# A helical minibinder at a leucine on an isomerase surface

A leucine near the end of a helix marks this site on N-(5'-phosphoribosyl)anthranilate isomerase from *Rhizobium leguminosarum* bv. *trifolii*. Around it lie other nonpolar side chains, accessible backbone groups and several acidic residues.

Target sequence: MKPDIKICGLKTPEAIDRALERGATHIGFIFFEKSPRYIEPDLAGKLAEPARGKAKIVAVVVDPSNDELDEIVSLLKPDILQLHGNESPEHVLTIKALYGLPVMKVFSVRTADDLKRVEAYIGIADRFLFDAKAPKGSELPGGNGISFDWSLLSWLDGSIDYMLSGGLNKDNVADALVKTKARGIDVSSGVETAPGVKSVAMIDEFFDAVEEADAPVMASGS

Starting minibinder, 64 residues: MDRVERYLRAIERHIKKFPEVLEEAKRSGSERELDALLLALIYEARAIVVLTKEAIKEARRRAQ

Backbone model:
């Protein structure tokens, strides 16, 4: 099993370089000003240079305006737009149609009801990402360091391609890969020492845990 | 670039893409392949509609 691996909320060359060295398939930059992981678009563009051609560069936005997207797309030149807000199916469609970029649509999950709206995005969004719903009173739609009941994802049709996010870390990622049909995993706070502060050591530990989960079951003798 | 012109150029990209997807759908060899191509086809049609709506809004704003 070779899941896509996304490291999100990147702001430093050291974290980006280590994620790339370990085989991250996706690297994410967050353009939501209230996030501790926010980065200026021009800086993100400079920091993304080592990733070009090695990993997919993902722009993470929340209910963006066209002006915001114009700036981000021009300066970062992302491979994927991740829409992490309350974007309607028509809004997602318009963004994809105008910019010509693949779109990943995020759903914040707490209960099965949160998954009912996914159907309206089938044929529009290129991929889904399922994240834990923020606690009441949080200003952050994601990156709150919590998980949700992954068995809820069994409601999804088996053809739906998604990344799993929300509270993933070295201690639970192997379990997540066993218990879900996610074709990718996304981590942000699980590789940080504080909100927005990536740890190279924690990135290494996360990849080690994923690699252990990917090992053949019959090969384990110890 | 003029916002209306930007929308019109985007519409043109989807107009060019539509017959390519249609020809693939006509040649599909499986129900799953056909289903995916029909979803792609309706996406292209919907893209033209929403971009045209945006172009109309922008043209009307300029007239105000």
């Amino acid at each position: 099993m070779k899941p896509d691996i996304k490291i999100c909320g990147l702001k430093t060359p050291e974290a980006i370089d280590r994620a790339l060295e370990r085989g991250a398939t996706h690297i994410g930059f967050i353009f939501f000003e209230k996030s501790p992981r926010y980065i200026e678009p021009d800086l993100a563009g400079k920091l993304a240079e080592p990733a070009r051609g090695k990993a997919k560069i993902v722009a993470v936005v929340v209910d963006p305006s066209n002006d915001e997207l114009d700036e981000i797309v021009s300066l970062l030149k992302p491979d994927i737009l991740q829409l992490h807000g309350n974007e309607s199916p028509e809004h997602v469609l318009t963004i994809k149609a105008l910019y010509g970029l693949p779109v990943m649509k995020v759903f914040s999950v707490r209960t099965a009801d949160d998954l009912k709206r996914v159907e309206a995005y089938i044929g529009i969004a290129d991929r889904f990402l399922f994240d834990a719903k923020a606690p009441k009173g949080s200003e952050l739609p994601g990156g709150n360091g919590i998980s949700f009941d992954w068995s809820l994802l069994s409601w999804l049709d088996g053809s739906i391609d998604y990344m799993l996010s929300g509270g993933l870390n070295k201690d639970n990622v192997a379990d997540a890969l066993v218990k879900t049909k996610a074709r990718g995993i996304d981590v942000s706070s699980g590789v940080e020492t504080a909100p927005g502060v990536k740890s190279v050591a924690m990135i290494d530990e996360f990849f080690d845990a994923v690699e252990e989960a990917d090992a053949p079951v019959m090969a384990s003798g110890s | 670039m003029d916002r209306v012109e930007r929308y019109l150029r985007a519409i043109e990209r989807h107009i060019k893409k539509f017959p390519e997807v249609l020809e693939e759908a006509k040649r599909s060899g499986s129900e799953r392949e056909l289903d995916a191509l029909l979803l792609a086809l309706i996406y292209e049609a919907r893209a033209i509609v929403v971009l045209t709506k945006e172009a109309i809004k922008e043209a009307r704003r300029r007239a105000q």

None of these binders has been made or assayed; all structures and binding effects are computed.

The leucine is target L98, and both binder helices reach it. Helix 1 also meets target D67 and D70, while helix 2 lies along target E90, L93, T94 and A97. Mutations are always in the binder. Each mutant is built from and compared with the best design so far, called the reference.

## 1. V50H/L51A

On helix 2, V50 rests against target E90, L93 and T94, and L51 covers target A97 and L98. The mutant ranks lower and is set aside.

H50 forms hydrogen bonds to target T94 and the E90 backbone, but A51 only grazes A97. The binder shifts, and its H14 loses hold of target A97. The new polar contacts apparently cannot make up for a disturbed nonpolar fit.

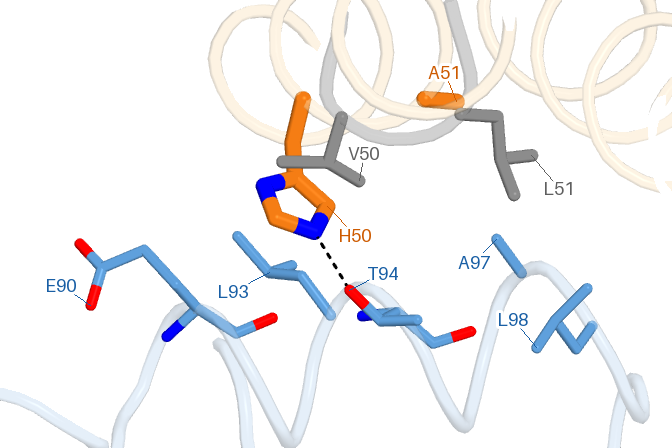
V50H/L51A, with old side chains in gray, new ones in orange, and target E90, L93, T94, A97 and L98 in blue. Here and below, any dashes link polar atoms that lie close in one sampled model; a bond that most other predictions lack is treated as absent in the text.

## 2. R6Y/A10W

R6 and A10 of helix 1 both touch target L98, and R6 forms a salt bridge with target D70. The predicted loss is large, and the reference stands.

The mutant cannot be placed reliably on the target, so its contacts are unknown. The aromatic rings may crowd L98, particularly where tryptophan replaces a small alanine.

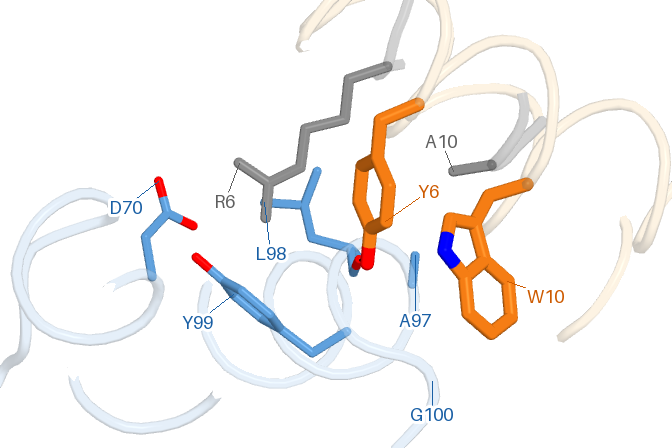
R6Y/A10W beside target D70, A97, L98, Y99 and G100.

## 3. R6L/R32E

R6 pairs with target D70 and leans on L98, whereas R32 on helix 2 has no lasting contact. This mutant comes out slightly ahead in the prediction and becomes the reference.

L6 merely brushes target L98, but binder R3 now bridges to D70 and lies against target N66. Binder V50 loses contact with target E90. With R3 taking over the aspartate, an arginine at position 6 may be dispensable, although the effect of R32E cannot be separated out.

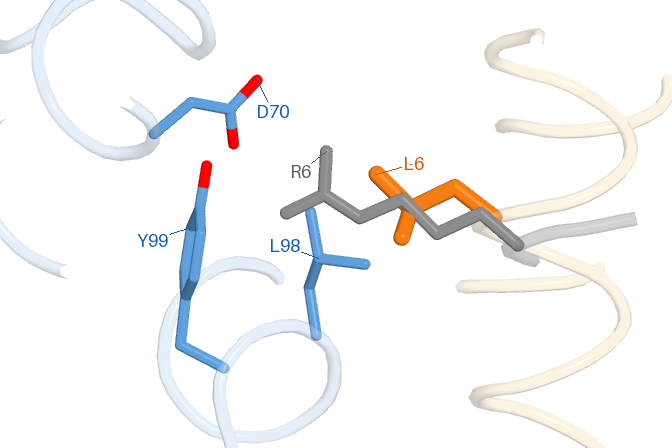
R6L with target D70, L98 and Y99.

## 4. A10K/L51I

A10 and L51 approach target L98 from different helices, and L51 also meets target A97. Together the mutations are expected to hurt, and neither is kept.

K10 hydrogen-bonds to the L98 backbone, and I51 retains the old partners. Binder R13, however, loses its bonds to the backbone of A97 and L98. Lysine may displace the arginine, a cost that new contacts from binder K53 and E54 do not seem to repay.

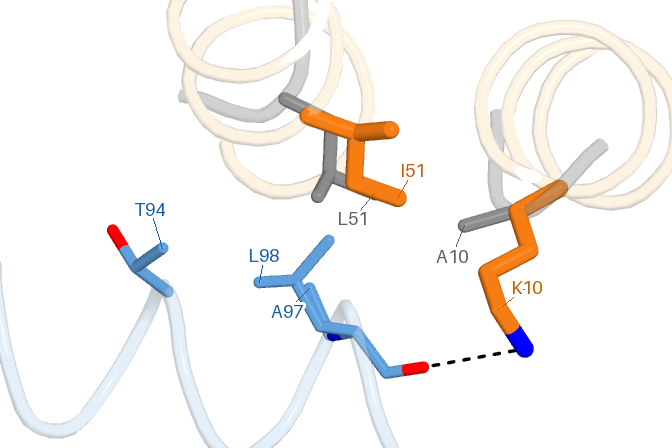
A10K/L51I near target T94, A97 and L98.

## 5. I15T/K53R

I15 on helix 1 has no regular partner on the target, and K53 on helix 2 just reaches target E90. The pair is predicted to be tolerated, without enough benefit to replace the reference.

R53 forms a salt bridge with E90, while binder R3 slips off target N66. A surface ion pair may yield little because both charges are already well served by water.

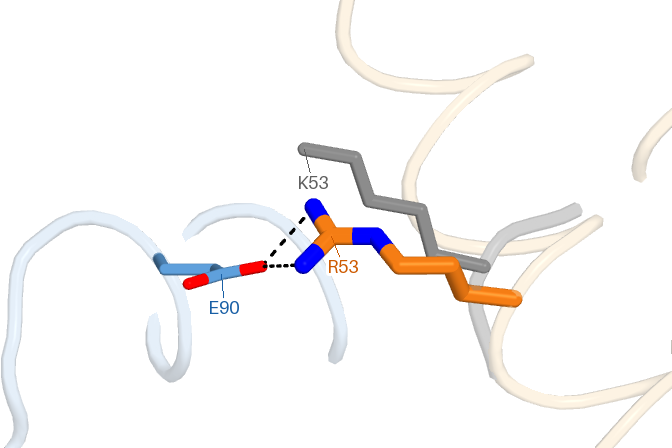
K53R opposite target E90.

## 6. R3Q/A10M

On helix 1, R3 bridges to target D67 and D70 and touches N66, while A10 sits against target L98. The mutant falls far behind in the prediction and is dropped.

No dependable binding arrangement emerges. Loss of the positive charge and added bulk beside L98 are both plausible causes.

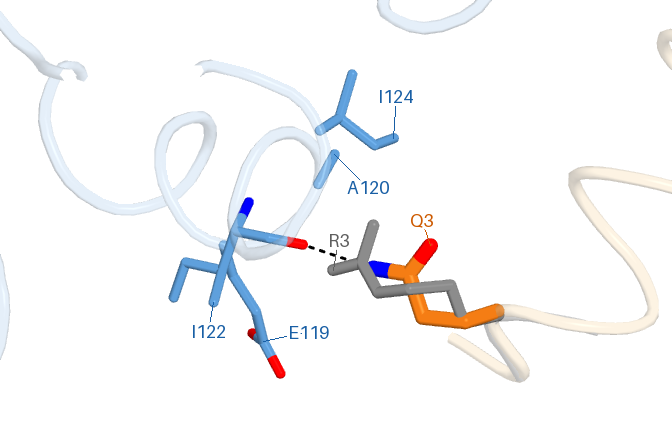
R3Q, with the old binder superimposed on the new pose, near target E119, A120, I122 and I124.

## 7. E32R/D35E

Neither E32 nor D35, both on helix 2, engages the target consistently. The ranking is essentially unchanged, so the reference stays.

The replacements also remain free of the target. Binder R3 loses target N66 and D70 while binder V50 regains target E90, shifts that have no evident link to the mutated sites.

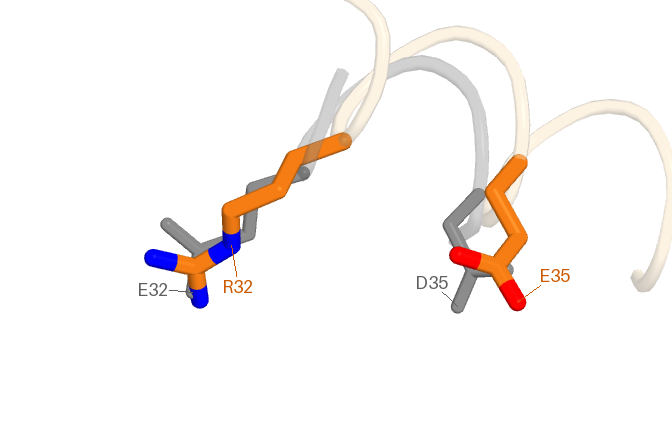
E32R/D35E, with no target residue close enough to show.

## 8. L6Q/E23K

L6 makes glancing contact with target L98, and E23, farther along helix 1, makes none that persists. The result is a predicted gain, and both mutations enter the reference.

Q6 hydrogen-bonds to target D70 and lies against L98. Glutamine seems suited to this boundary, offering methylene groups to the leucine and an amide to the carboxylate. K23 gains no contact, though its charge could complement the acidic site from a distance.

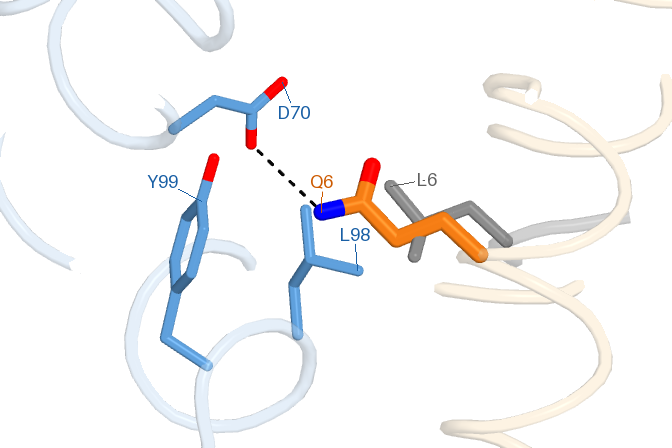
L6Q among target D70, L98 and Y99.

## 9. E20K/L39A

E20 on helix 1 and L39 on helix 2 both lack stable target contacts. The mutant ranks level with the reference and is not adopted.

K20 and A39 leave the interface as it was, which suggests that extra positive charge is not automatically useful.

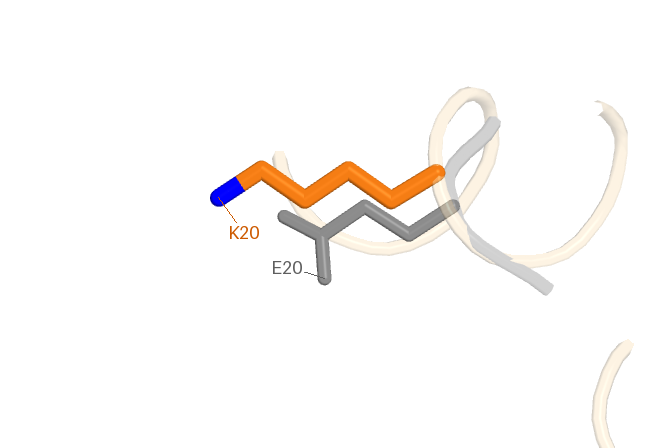
E20K, with no target residue in range.

## 10. Y7I/E54K

Y7 on helix 1 hydrogen-bonds to target N66 and flanks L98; E54 on helix 2 skims target T94. The predicted effect is neutral, and the reference is retained.

I7 hardly reaches L98, K54 settles against T94, and binder V50 picks up target E90 as binder R46 leaves L93. Gains and losses may cancel, or neither position may matter greatly.

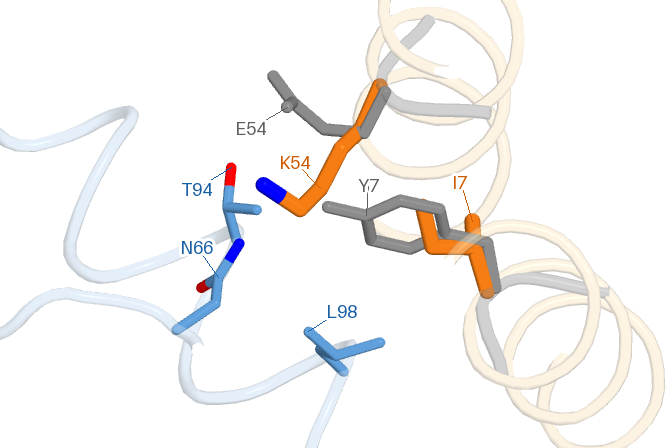
Y7I/E54K with target N66, T94 and L98.

## 11. R3K/Y43F

R3 engages target N66, D67 and D70. Y43 on helix 2 lies across target L93 and K96 and hydrogen-bonds to the A97 backbone. These conservative mutations are predicted to be damaging and are discarded.

K3 keeps only the bridge to D67, and F43 only the contact with K96. Lysine lacks the broad guanidinium group that can span neighboring carboxylates, and phenylalanine has no hydroxyl to offer the backbone. Either deficit could explain the result.

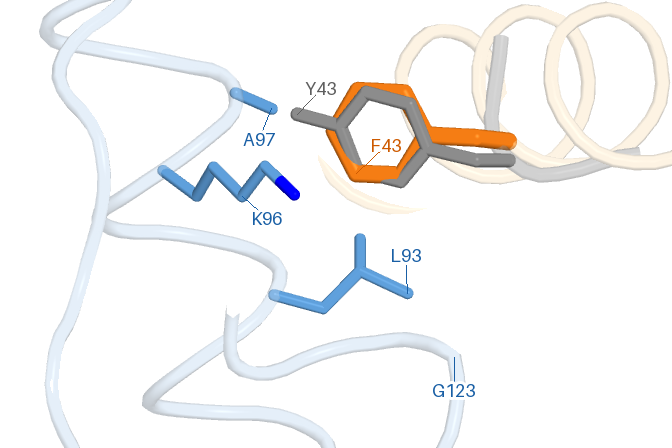
Y43F beside target L93, K96, A97 and G123.

## 12. Q6L/V50A

Q6 links target D70 and L98, and V50 rests on target L93. The mutant ranks below the reference, which carries on unchanged.

L6 cannot hydrogen-bond to D70 and scarcely meets L98. A50 still touches L93, while binder R46 loses target I124. The outcome fits a preference for glutamine at position 6, though the smaller nonpolar surface at position 50 may also count.

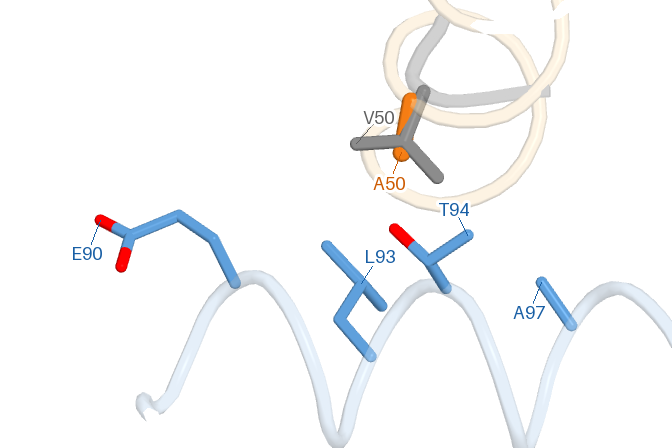
V50A against target E90, L93, T94 and A97.

## 13. K26L/E32R

K26 on helix 1 and E32 on helix 2 have no sustained contact with the target. The mutations are expected to help slightly, and the mutant becomes the reference.

Neither new residue finds a steady partner, and binder R46 loses target I124, so the contacts do not explain the gain. E32R was part of a neutral pair in mutant 7, which hints at a role for K26L without establishing one.

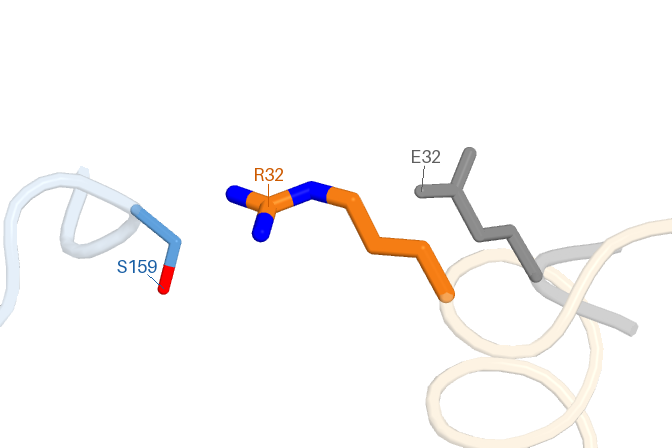
E32R near target S159.

## 14. D2S/R3Q

D2 lies in the loop before helix 1, clear of the target, while R3 holds target N66, D67 and D70. A predicted loss follows, and both mutations are left behind.

Q3 forms no salt bridge and only brushes N66. Binder Q6 also loses D70 and L98, and binder E54 comes near the like charge of target E90. Arginine may therefore both attract the aspartates and position this end of the helix.

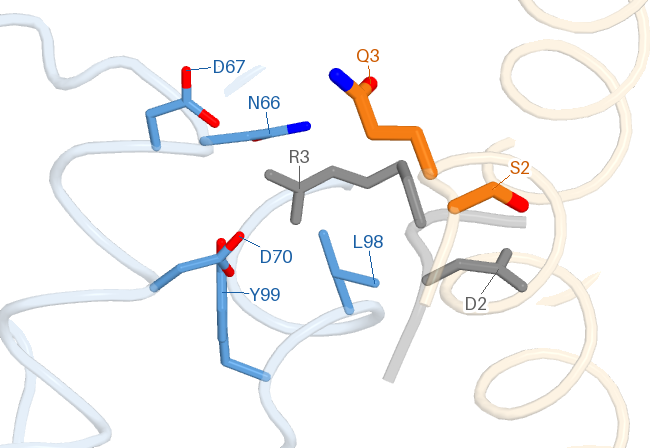
D2S/R3Q with target N66, D67, D70, L98 and Y99.

## 15. R3Q/Q6K

R3 pairs with target D67 and D70, and Q6, a helical turn away, contacts D70 and L98. This combination comes out behind in the prediction, so the reference holds.

K6 forms a salt bridge with D70, but Q3 makes only faint contacts and loses D67. A positive charge at position 6 apparently cannot substitute for arginine at position 3.

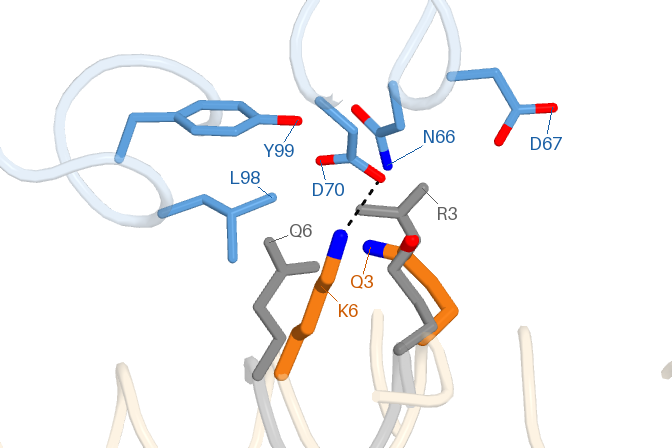
R3Q/Q6K facing target N66, D67, D70, L98 and Y99.

## 16. L39A/I42V

On helix 2, L39 lightly touches target I122, and I42 has no consistent partner. Trimming both is predicted to make little difference, and the reference is kept.

Neither smaller residue engages the target. Binder Y43 loses its backbone hydrogen bond and binder Q6 and V50 lose some packing, while binder R46 and E54 gain some. These changes may offset one another.

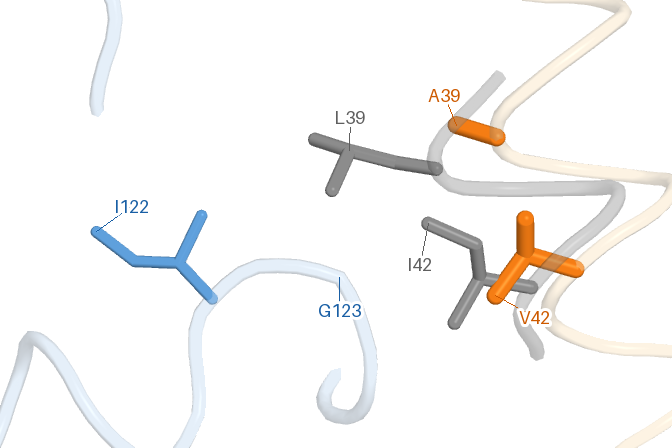
L39A/I42V near target I122 and G123.

## The final design

The best design overall is mutant 13: MDRVEQYLRAIERHIKKFPEVLKEALRSGSERELDALLLALIYEARAIVVLTKEAIKEARRRAQ

It ranks far higher than the starting binder, and its interface is predicted with confidence. The net mutations are R6Q/E23K/K26L, since position 32 returns to arginine. Of these, only Q6 contacts the target steadily.

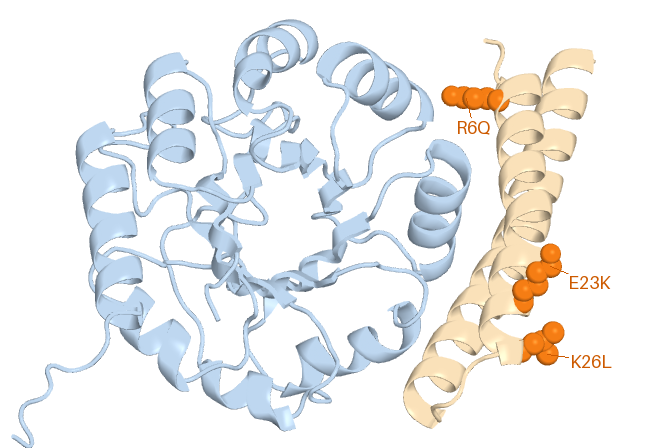
The final complex, with the target pale blue, the binder pale orange, and side chains that differ from the start as orange spheres.

## What this target wants from a binder

The predictions favor a close nonpolar fit around target L93, A97 and L98, bordered by polar contacts. Because the mutations come in pairs, preferences at single positions remain inferences.

At the center, the favored binder has a small A10 and aliphatic V50 and L51. Binder R13, H14 and Y43 hydrogen-bond to the target backbone around A97 and L98, although R13 and H14 are never varied. At the acidic edge, the predictions favor arginine at position 3, spanning target D67 and D70, and glutamine at position 6, joining D70 to L98. Binder positions 7, 39, 42, 53 and 54 appear more permissive.

The changes to avoid are replacing R3, enlarging A10, putting an aromatic ring at position 6, removing the Y43 hydroxyl, and making the V50 and L51 patch smaller or more polar. Every mutant containing one of these ranks lower, even when it adds a hydrogen bond or salt bridge of its own.